A protein surface that mixes carboxylates with nonpolar side chains poses a chemical problem: a binder must cover the greasy patches without paying too much to strip water from the charges beside them. Such a surface, built from strands, loops and a little helix, is found on the translationally-controlled tumor protein of Streptomyces, the target here for a 78-residue minibinder. All structures and changes in binding described below come from computation, not measurement.

Target sequence: MIVYYDIFSGDEMVSDGFPLKETGPFLEVECQMIPDGGSMATGQADEMQTVVNDVVRAHRLEQTTLHKKEYVTHLRTYVKSLEKAVQERGDQDMQEWNAAMTKATKEIVDSFEDWEFYVGESNDPNAMVVLLGMREDDTSFIRVFKDGLKTKA

Starting binder sequence: SLEEFVGVLERIYDAESAEERERAVDEALRMLRAGDRESLERAREAVAELRAEYEGKAPPSHMRAARFIAEVIEVNLQ

This is the structural model for those sequences.
Amino acid sequence: MIVYYDIFSGDEMVSDGFPLKETGPFLEVECQMIPDGGSMATGQADEMQTVVNDVVRAHRLEQTTLHKKEYVTHLRTYVKSLEKAVQERGDQDMQEWNAAMTKATKEIVDSFEDWEFYVGESNDPNAMVVLLGMREDDTSFIRVFKDGLKTKA
Amino acid sequence: SLEEFVGVLERIYDAESAEERERAVDEALRMLRAGDRESLERAREAVAELRAEYEGKAPPSHMRAARFIAEVIEVNLQ
Repeated sequence: MIVYYDIFSGDEMVSDGFPLKETGPFLEVECQMIPDGGSMATGQADEMQTVVNDVVRAHRLEQTTLHKKEYVTHLRTYVKSLEKAVQERGDQDMQEWNAAMTKATKEIVDSFEDWEFYVGESNDPNAMVVLLGMREDDTSFIRVFKDGLKTKA
Repeated sequence: SLEEFVGVLERIYDAESAEERERAVDEALRMLRAGDRESLERAREAVAELRAEYEGKAPPSHMRAARFIAEVIEVNLQ
């Protein structure tokens, strides 16, 4: 199992223990809702069980609520930091990278109300904000910026 | 009551902000916690009916929040 970590925080983000695919600048991960653990008594107030996203639990992601302005501010700063990291790697055409990221970030912001937001375990304010969305078939998926990830083997 | 629960579900679908949506989700969960098995079975039917009514009419985030409620009900009926 390969775990992908945030390049800035070192937090776990996603892994190939779940179905992955690249979509432009993104890596997308298919999710399932699973019981939040433990046995429970049916219909009793103190024993009611909730559900959790399997990828979120596996990698200890934490849900956060953001206003659009807060997210846009973070995203702008995050993309600048990511641009610097990608440029230092020296393995991509930065003009093409920036064009792709401009399109990608506009798409997210234009569809802001469609996303739920998660952060890594450390709650590092400089880390990637993880997106949770829904497919047309009512299944959930996580979306992350692939260039903001690293592996440790 | 079931009528109150349906009203809360409608607030999930009609929410104008993430904060409003999350408050409605929390209220729905509180109502489910207070109920017995029969109440959960009736809630399951109400959720299915409202989902059918709102399909294609609410944003994906709202549909997902309502789906979360459906999943909680299913887990607690099994």

Each variant is made from, and compared with, the best design so far, called the parent sequence. Swaps always refer to the binder.

## Variant 1: positions 71 and 76

The pair p.Glu71Asp/p.Asn76Asp, when placed in the starting design, unfavorably shifts predicted binding to the target. Both swaps lie in helix 4, one shortening an acid and the other adding a negative charge. Neither design can be placed reliably on the target, so contacts cannot explain the result.

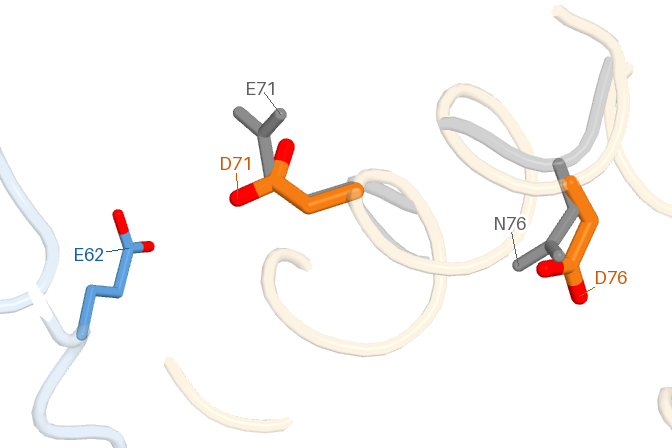
The p.Glu71Asp/p.Asn76Asp swaps and target Glu62, with the old binder laid onto the new pose, old side chains in gray, new ones in orange and target residues in blue. The close-ups each come from a single predicted structure, whose polar contacts are dashed; some don't hold up in repeat predictions, and the text doesn't count them.

## Variant 2: positions 21 and 64

Given p.Arg21Phe/p.Arg64Glu, the variant is expected to fall short of the parent sequence in binding the target. Helices 2 and 4 each lose a positive charge, and helix 4 gains an acid. The binding geometry remains uncertain, leaving the cause open.

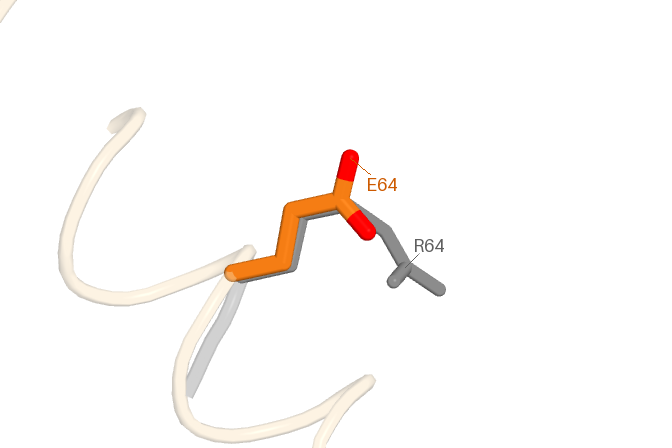
The p.Arg64Glu swap, with the old binder superposed on the new pose and no target residue near enough to draw.

## Variant 3: positions 32 and 76

With p.Leu32Ile/p.Asn76Arg, the binder is predicted to bind the target less readily. A side chain in helix 2 changes its branching, and helix 4 gains a cation. There is again no dependable complex to interpret, and the starting design remains the parent sequence.

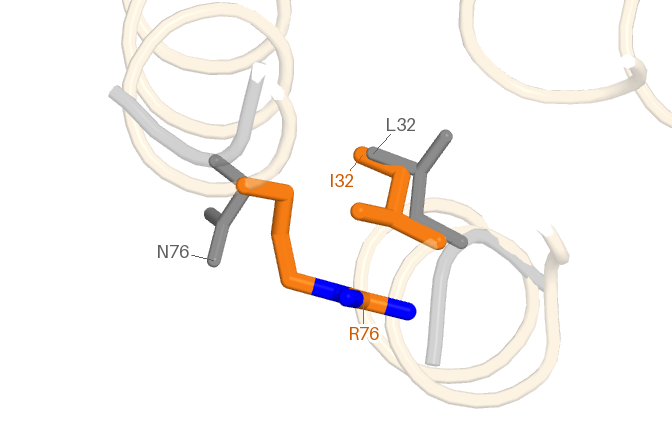
The p.Leu32Ile/p.Asn76Arg swaps, with the old binder overlaid on the new pose and no target residue within drawing range.

## Variant 4: positions 36 and 63

Placed in the parent sequence, p.Asp36Gln/p.Met63Arg brings a large favorable shift in predicted binding. The binder now adopts a well-defined position. Its Arg63, in helix 4, lies against target Met134 and Asp138, forms a salt bridge with the latter and hydrogen-bonds to the backbone of target Arg135. Methionine can supply neither the charge nor the donor groups. Binder Gln36, in a loop, makes no lasting contact, so arginine is the likelier contributor, although the swaps are not tested apart. Both are carried forward.

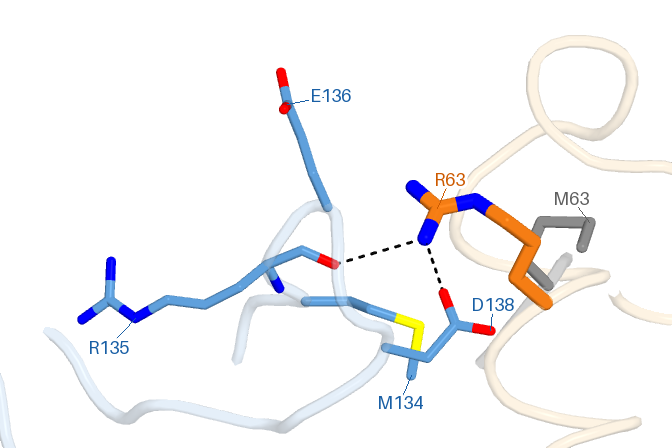
The p.Met63Arg swap beside target Met134, Arg135, Glu136 and Asp138.

## Variant 5: position 71

Given p.Glu71Ser, the variant is expected to surpass the parent sequence in binding. This helix 4 position rests on target Met33 and Val51 both before and after the swap, and binder Val72 now reaches Val51 too. A small neutral residue probably spares the cost of holding a carboxylate against a nonpolar patch and lets the helix settle closer. Ser71 is kept.

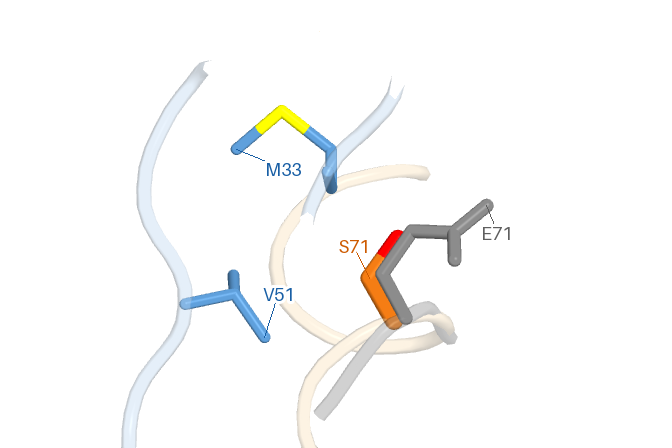
The p.Glu71Ser swap against target Met33 and Val51.

## Variant 6: positions 40 and 60

Carrying p.Leu40Phe/p.Pro60Glu, the binder is modelled as binding less readily. Position 40, in helix 3, touches target Met48 with either side chain. In helix 4, Glu60 keeps proline's contacts with target Asp114 and Met134 and adds a hydrogen bond to the Met134 backbone, but brings its negative charge close to Asp114. Binder Arg63 loses its backbone hydrogen bond and its packing against target Asp138. Repulsion and these losses may outweigh the gains, which include binder Arg67 meeting Met134.

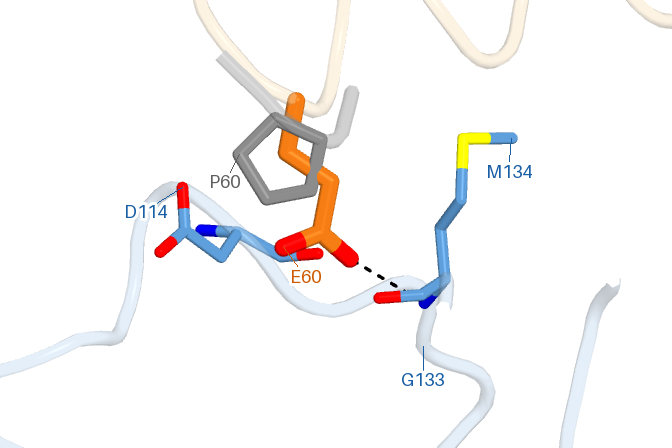
The p.Pro60Glu swap near target Asp114, Gly133 and Met134.

## Variant 7: positions 60 and 63

Introducing p.Pro60Val/p.Arg63Asn into the parent sequence shifts predicted binding sharply for the worse. Val60 retains contact with target Asp114 but not Met134. Asn63 only grazes Met134, and arginine's salt bridge and backbone hydrogen bond are gone. Binder Arg67 moves against target Asp138, apparently without compensating for what the two positions give up.

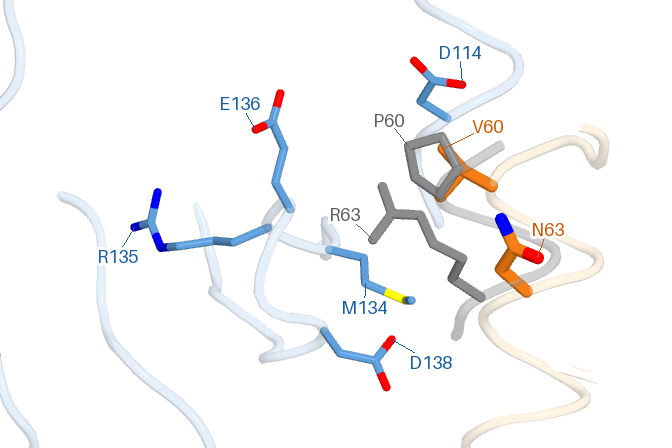
The p.Pro60Val/p.Arg63Asn swaps with target Asp114, Met134, Arg135 and Asp138.

## Variant 8: positions 33 and 64

Given p.Arg33Glu/p.Arg64Gln, binding is expected to fall far short of that of the parent sequence. Arg64, in helix 4, lies along target Glu116 and Met134, pairs with the Glu116 charge and hydrogen-bonds to the backbones of target Asp114 and Leu132. Glutamine keeps only the Met134 contact. In helix 2, Glu33 gives up arginine's contact with target Met48 and sits near the like charge of target Glu47. Either swap could be costly, despite new packing by binder Arg67 and Phe68.

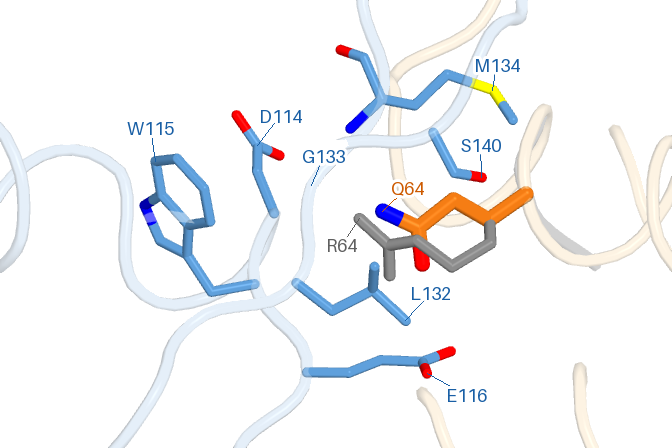
The p.Arg64Gln swap among target Asp114, Glu116, Leu132 and Met134.

## Variant 9: positions 60 and 75

With p.Pro60Tyr/p.Val75Phe, the binder is predicted to bind far less readily. In the parent sequence, Pro60 meets target Asp114 and Met134, while Val75, at the other end of helix 4, meets target Pro35 and Val51. The variant has no reliable placement. Its aromatic rings may be too bulky for one or both sites, but there are no contacts to confirm this.

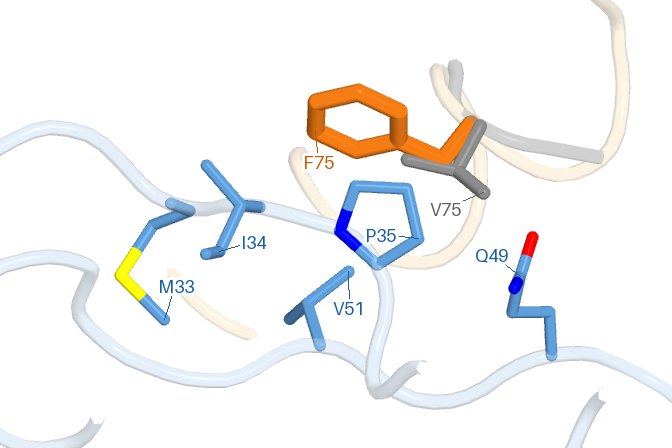
The p.Val75Phe swap near target Met33, Pro35, Gln49 and Val51.

## Variant 10: positions 61 and 63

The pair p.Ser61Asp/p.Arg63Asn, when placed in the parent sequence, shifts computed binding unfavorably. Ser61, in helix 4, only brushes target Glu113, whereas Arg63 is closely engaged around target Asp138, and neither replacement holds a stable contact. The binder moves, bringing its Pro60 and Arg64 to Glu113 and breaking the Arg64 salt bridge with target Glu116. Losing a cation and adding an acid plausibly unsettles the helix on this acidic surface.

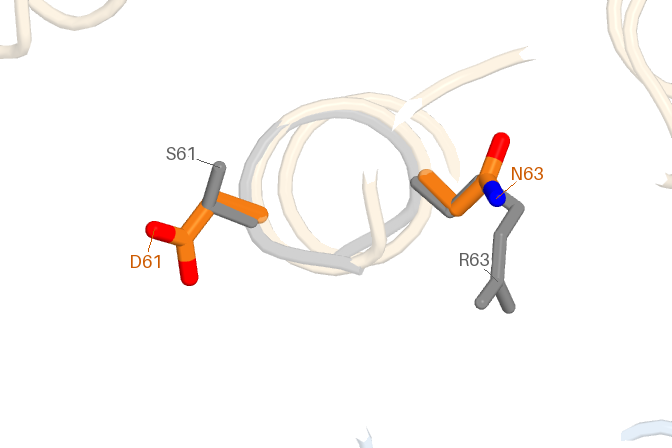
The p.Ser61Asp/p.Arg63Asn swaps, with the old binder superposed on the new pose and no target residue close enough to show.

## Variant 11: positions 64 and 76

Given p.Arg64Lys/p.Asn76Ala, the variant is expected to trail the parent sequence in binding by a wide margin. Lys64 preserves the packing and the salt bridge with target Glu116, but not the hydrogen bonds to the target backbone. Ala76, near the end of helix 4, still meets target Met48 but loses asparagine's packing and backbone hydrogen bond with target Gln49. Binder Arg33 also leaves Met48, while Arg67 gains contacts. The missing backbone bonds are a plausible cause, though the effect cannot be divided between the swaps.

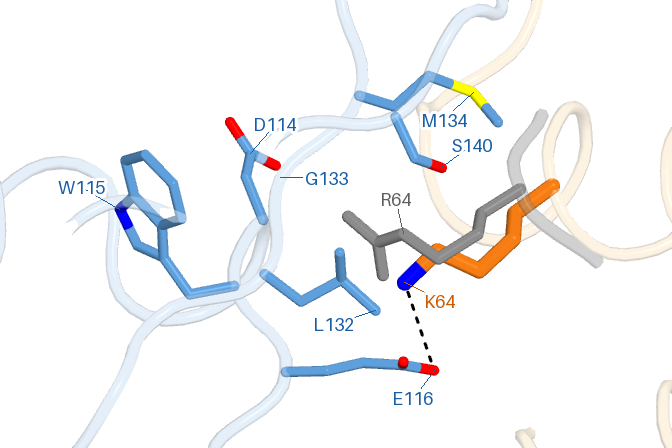
The p.Arg64Lys swap among target Asp114, Glu116, Leu132 and Met134.

## Variant 12: positions 37 and 63

Bearing p.Arg37Ser/p.Arg63Leu, the binder is modelled as binding much less readily. Position 37, in helix 3, loses only a glancing contact with target Ala45. Leu63 scarcely reaches target Met134 and cannot reproduce arginine's polar bonds to target Arg135 and Asp138, which seems the more serious loss.

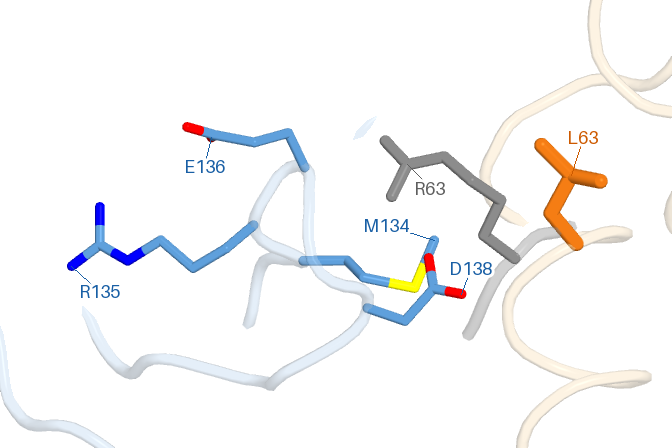
The p.Arg63Leu swap beside target Met134, Arg135, Glu136 and Asp138.

## Variant 13: positions 63 and 64

Placed in the parent sequence, p.Arg63Trp/p.Arg64Leu causes a large unfavorable shift in predicted binding. Trp63 rests on target Met134, and Leu64 contacts target Glu116, Leu132, Gly133 and Met134, but the salt bridges and backbone hydrogen bonds of both arginines disappear. Nonpolar packing appears a poor substitute, even with a new hydrogen bond from binder Ser61 to the backbone of target Glu113.

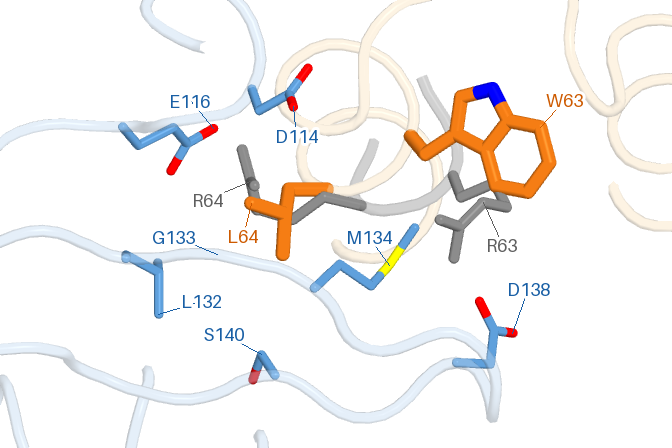
The p.Arg63Trp/p.Arg64Leu swaps with target Glu116, Leu132, Gly133, Met134 and Asp138.

## Variant 14: positions 68 and 76

Given p.Phe68Met/p.Asn76Ala, the variant is expected to fall far below the parent sequence in binding. Met68, in helix 4, contacts target Val51 as phenylalanine does. Ala76 loses target Gln49, including the backbone hydrogen bond, and now only skims target Met48. This points to Asn76 again, although exchanging a rigid ring for a flexible chain may also matter.

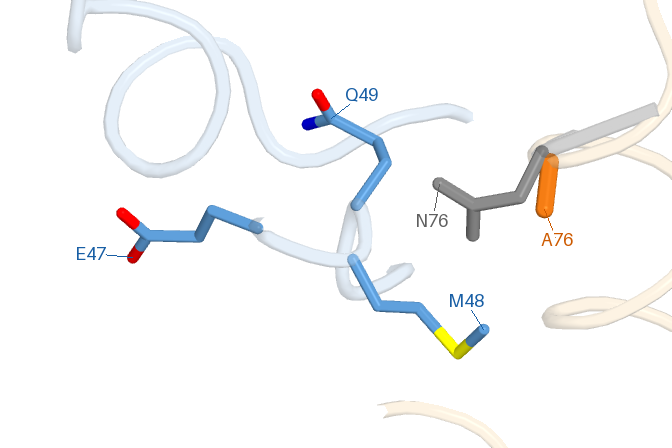
The p.Asn76Ala swap beside target Glu47, Met48 and Gln49.

## Variant 15: positions 60 and 67

With p.Pro60Ala/p.Arg67Tyr, the binder is predicted to bind about as before. Ala60 keeps contact with target Asp114 but loses Met134. Further along helix 4, where Arg67 only brushes target Met134 and Asp138, Tyr67 lies against both and against target Met33. The gain and loss may cancel, or both may be minor. The parent sequence is unchanged.

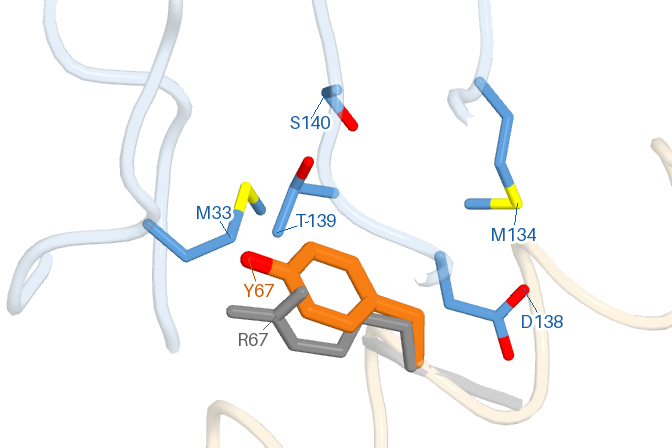
The p.Arg67Tyr swap with target Met33, Met134, Asp138 and Ser140.

## Variant 16: position 63

On its own in the parent sequence, p.Arg63Gln shifts predicted binding very unfavorably. Gln63 sustains none of arginine's contacts with target Met134, Arg135 and Asp138, and binder Arg64 also leaves Met134. New contacts from binder Arg67 to target Met134, Asp138 and Ser140 do not make up the difference. This single swap isolates the importance of Arg63 and suggests that polarity is insufficient without its reach and charge.

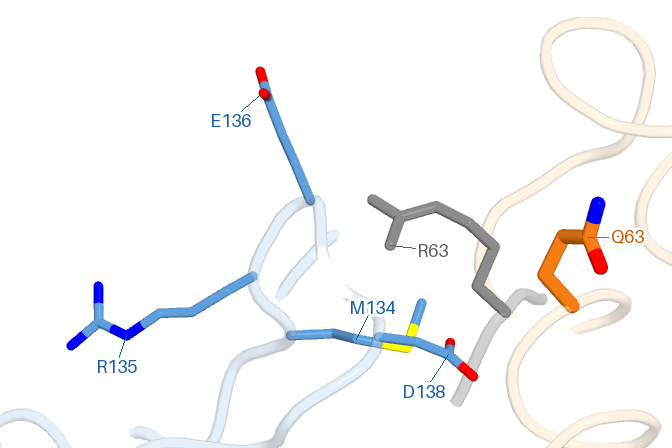
The p.Arg63Gln swap beside target Met134, Arg135, Glu136 and Asp138.

## Variant 17: positions 55 and 67

Given p.Glu55Arg/p.Arg67Lys, the variant is expected to surpass the parent sequence in binding the target. Glu55, in a loop, has no persistent partner, whereas Arg55 lies against target Asp137 and Asp138 and forms a salt bridge with the latter. Lys67 replaces arginine's light contacts with packing against target Met134 and hydrogen bonds to target Ser140 and the Asp138 backbone. Both swaps plausibly improve the match to this acidic region, and both are carried forward.

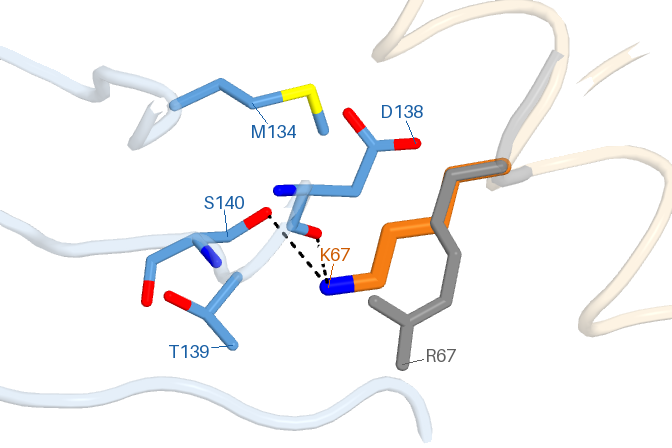
The p.Arg67Lys swap with target Met134, Asp138, Thr139 and Ser140.

## The resulting interface

The best design overall is variant 17, which differs from the start by p.Asp36Gln/p.Glu55Arg/p.Met63Arg/p.Arg67Lys/p.Glu71Ser. Its predicted binding is far better than that of the starting design, and its interface is modelled with confidence.

Final binder sequence: SLEEFVGVLERIYDAESAEERERAVDEALRMLRAGQRESLERAREAVAELRAEYRGKAPPSHRRAAKFIASVIEVNLQ

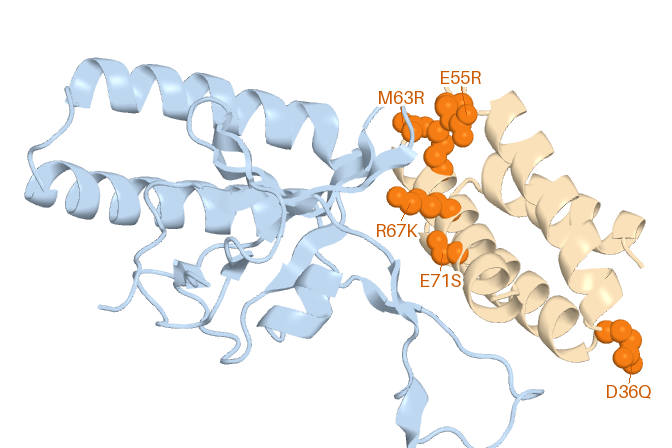
The whole final complex, with the target in pale blue, the binder in pale orange and side chains that differ from the start as orange spheres.

The predictions favor an interface carried mainly by helix 4, with long cationic side chains facing the target's acids. Binder Arg63 pairs with target Asp138 and binder Arg64 with target Glu116, and each also covers target Met134 and hydrogen-bonds to the target backbone. The evidence is firmest for Arg63, since Arg64 is only ever changed alongside another residue. Binder Arg51, Arg55 and Lys67 add to the network around Asp138.

Toward the other end of the helix, the predictions favor uncharged side chains. A small Ser71, together with nonpolar Phe68, Val72 and Val75, covers the patch formed by target Met33, Pro35, Met48 and Val51, supported by binder Leu32 from helix 2. Binder Asn76 supplies a hydrogen bond to the backbone of target Gln49.

The clearest thing to avoid is a neutral replacement for Arg63. On the weaker evidence of paired swaps, the predictions also disfavor replacing Arg64, even with lysine, trimming Asn76 to alanine, placing acids at binder positions 33, 60 or 61 near the target's carboxylates, and installing large aromatic rings at positions 60 and 75 together.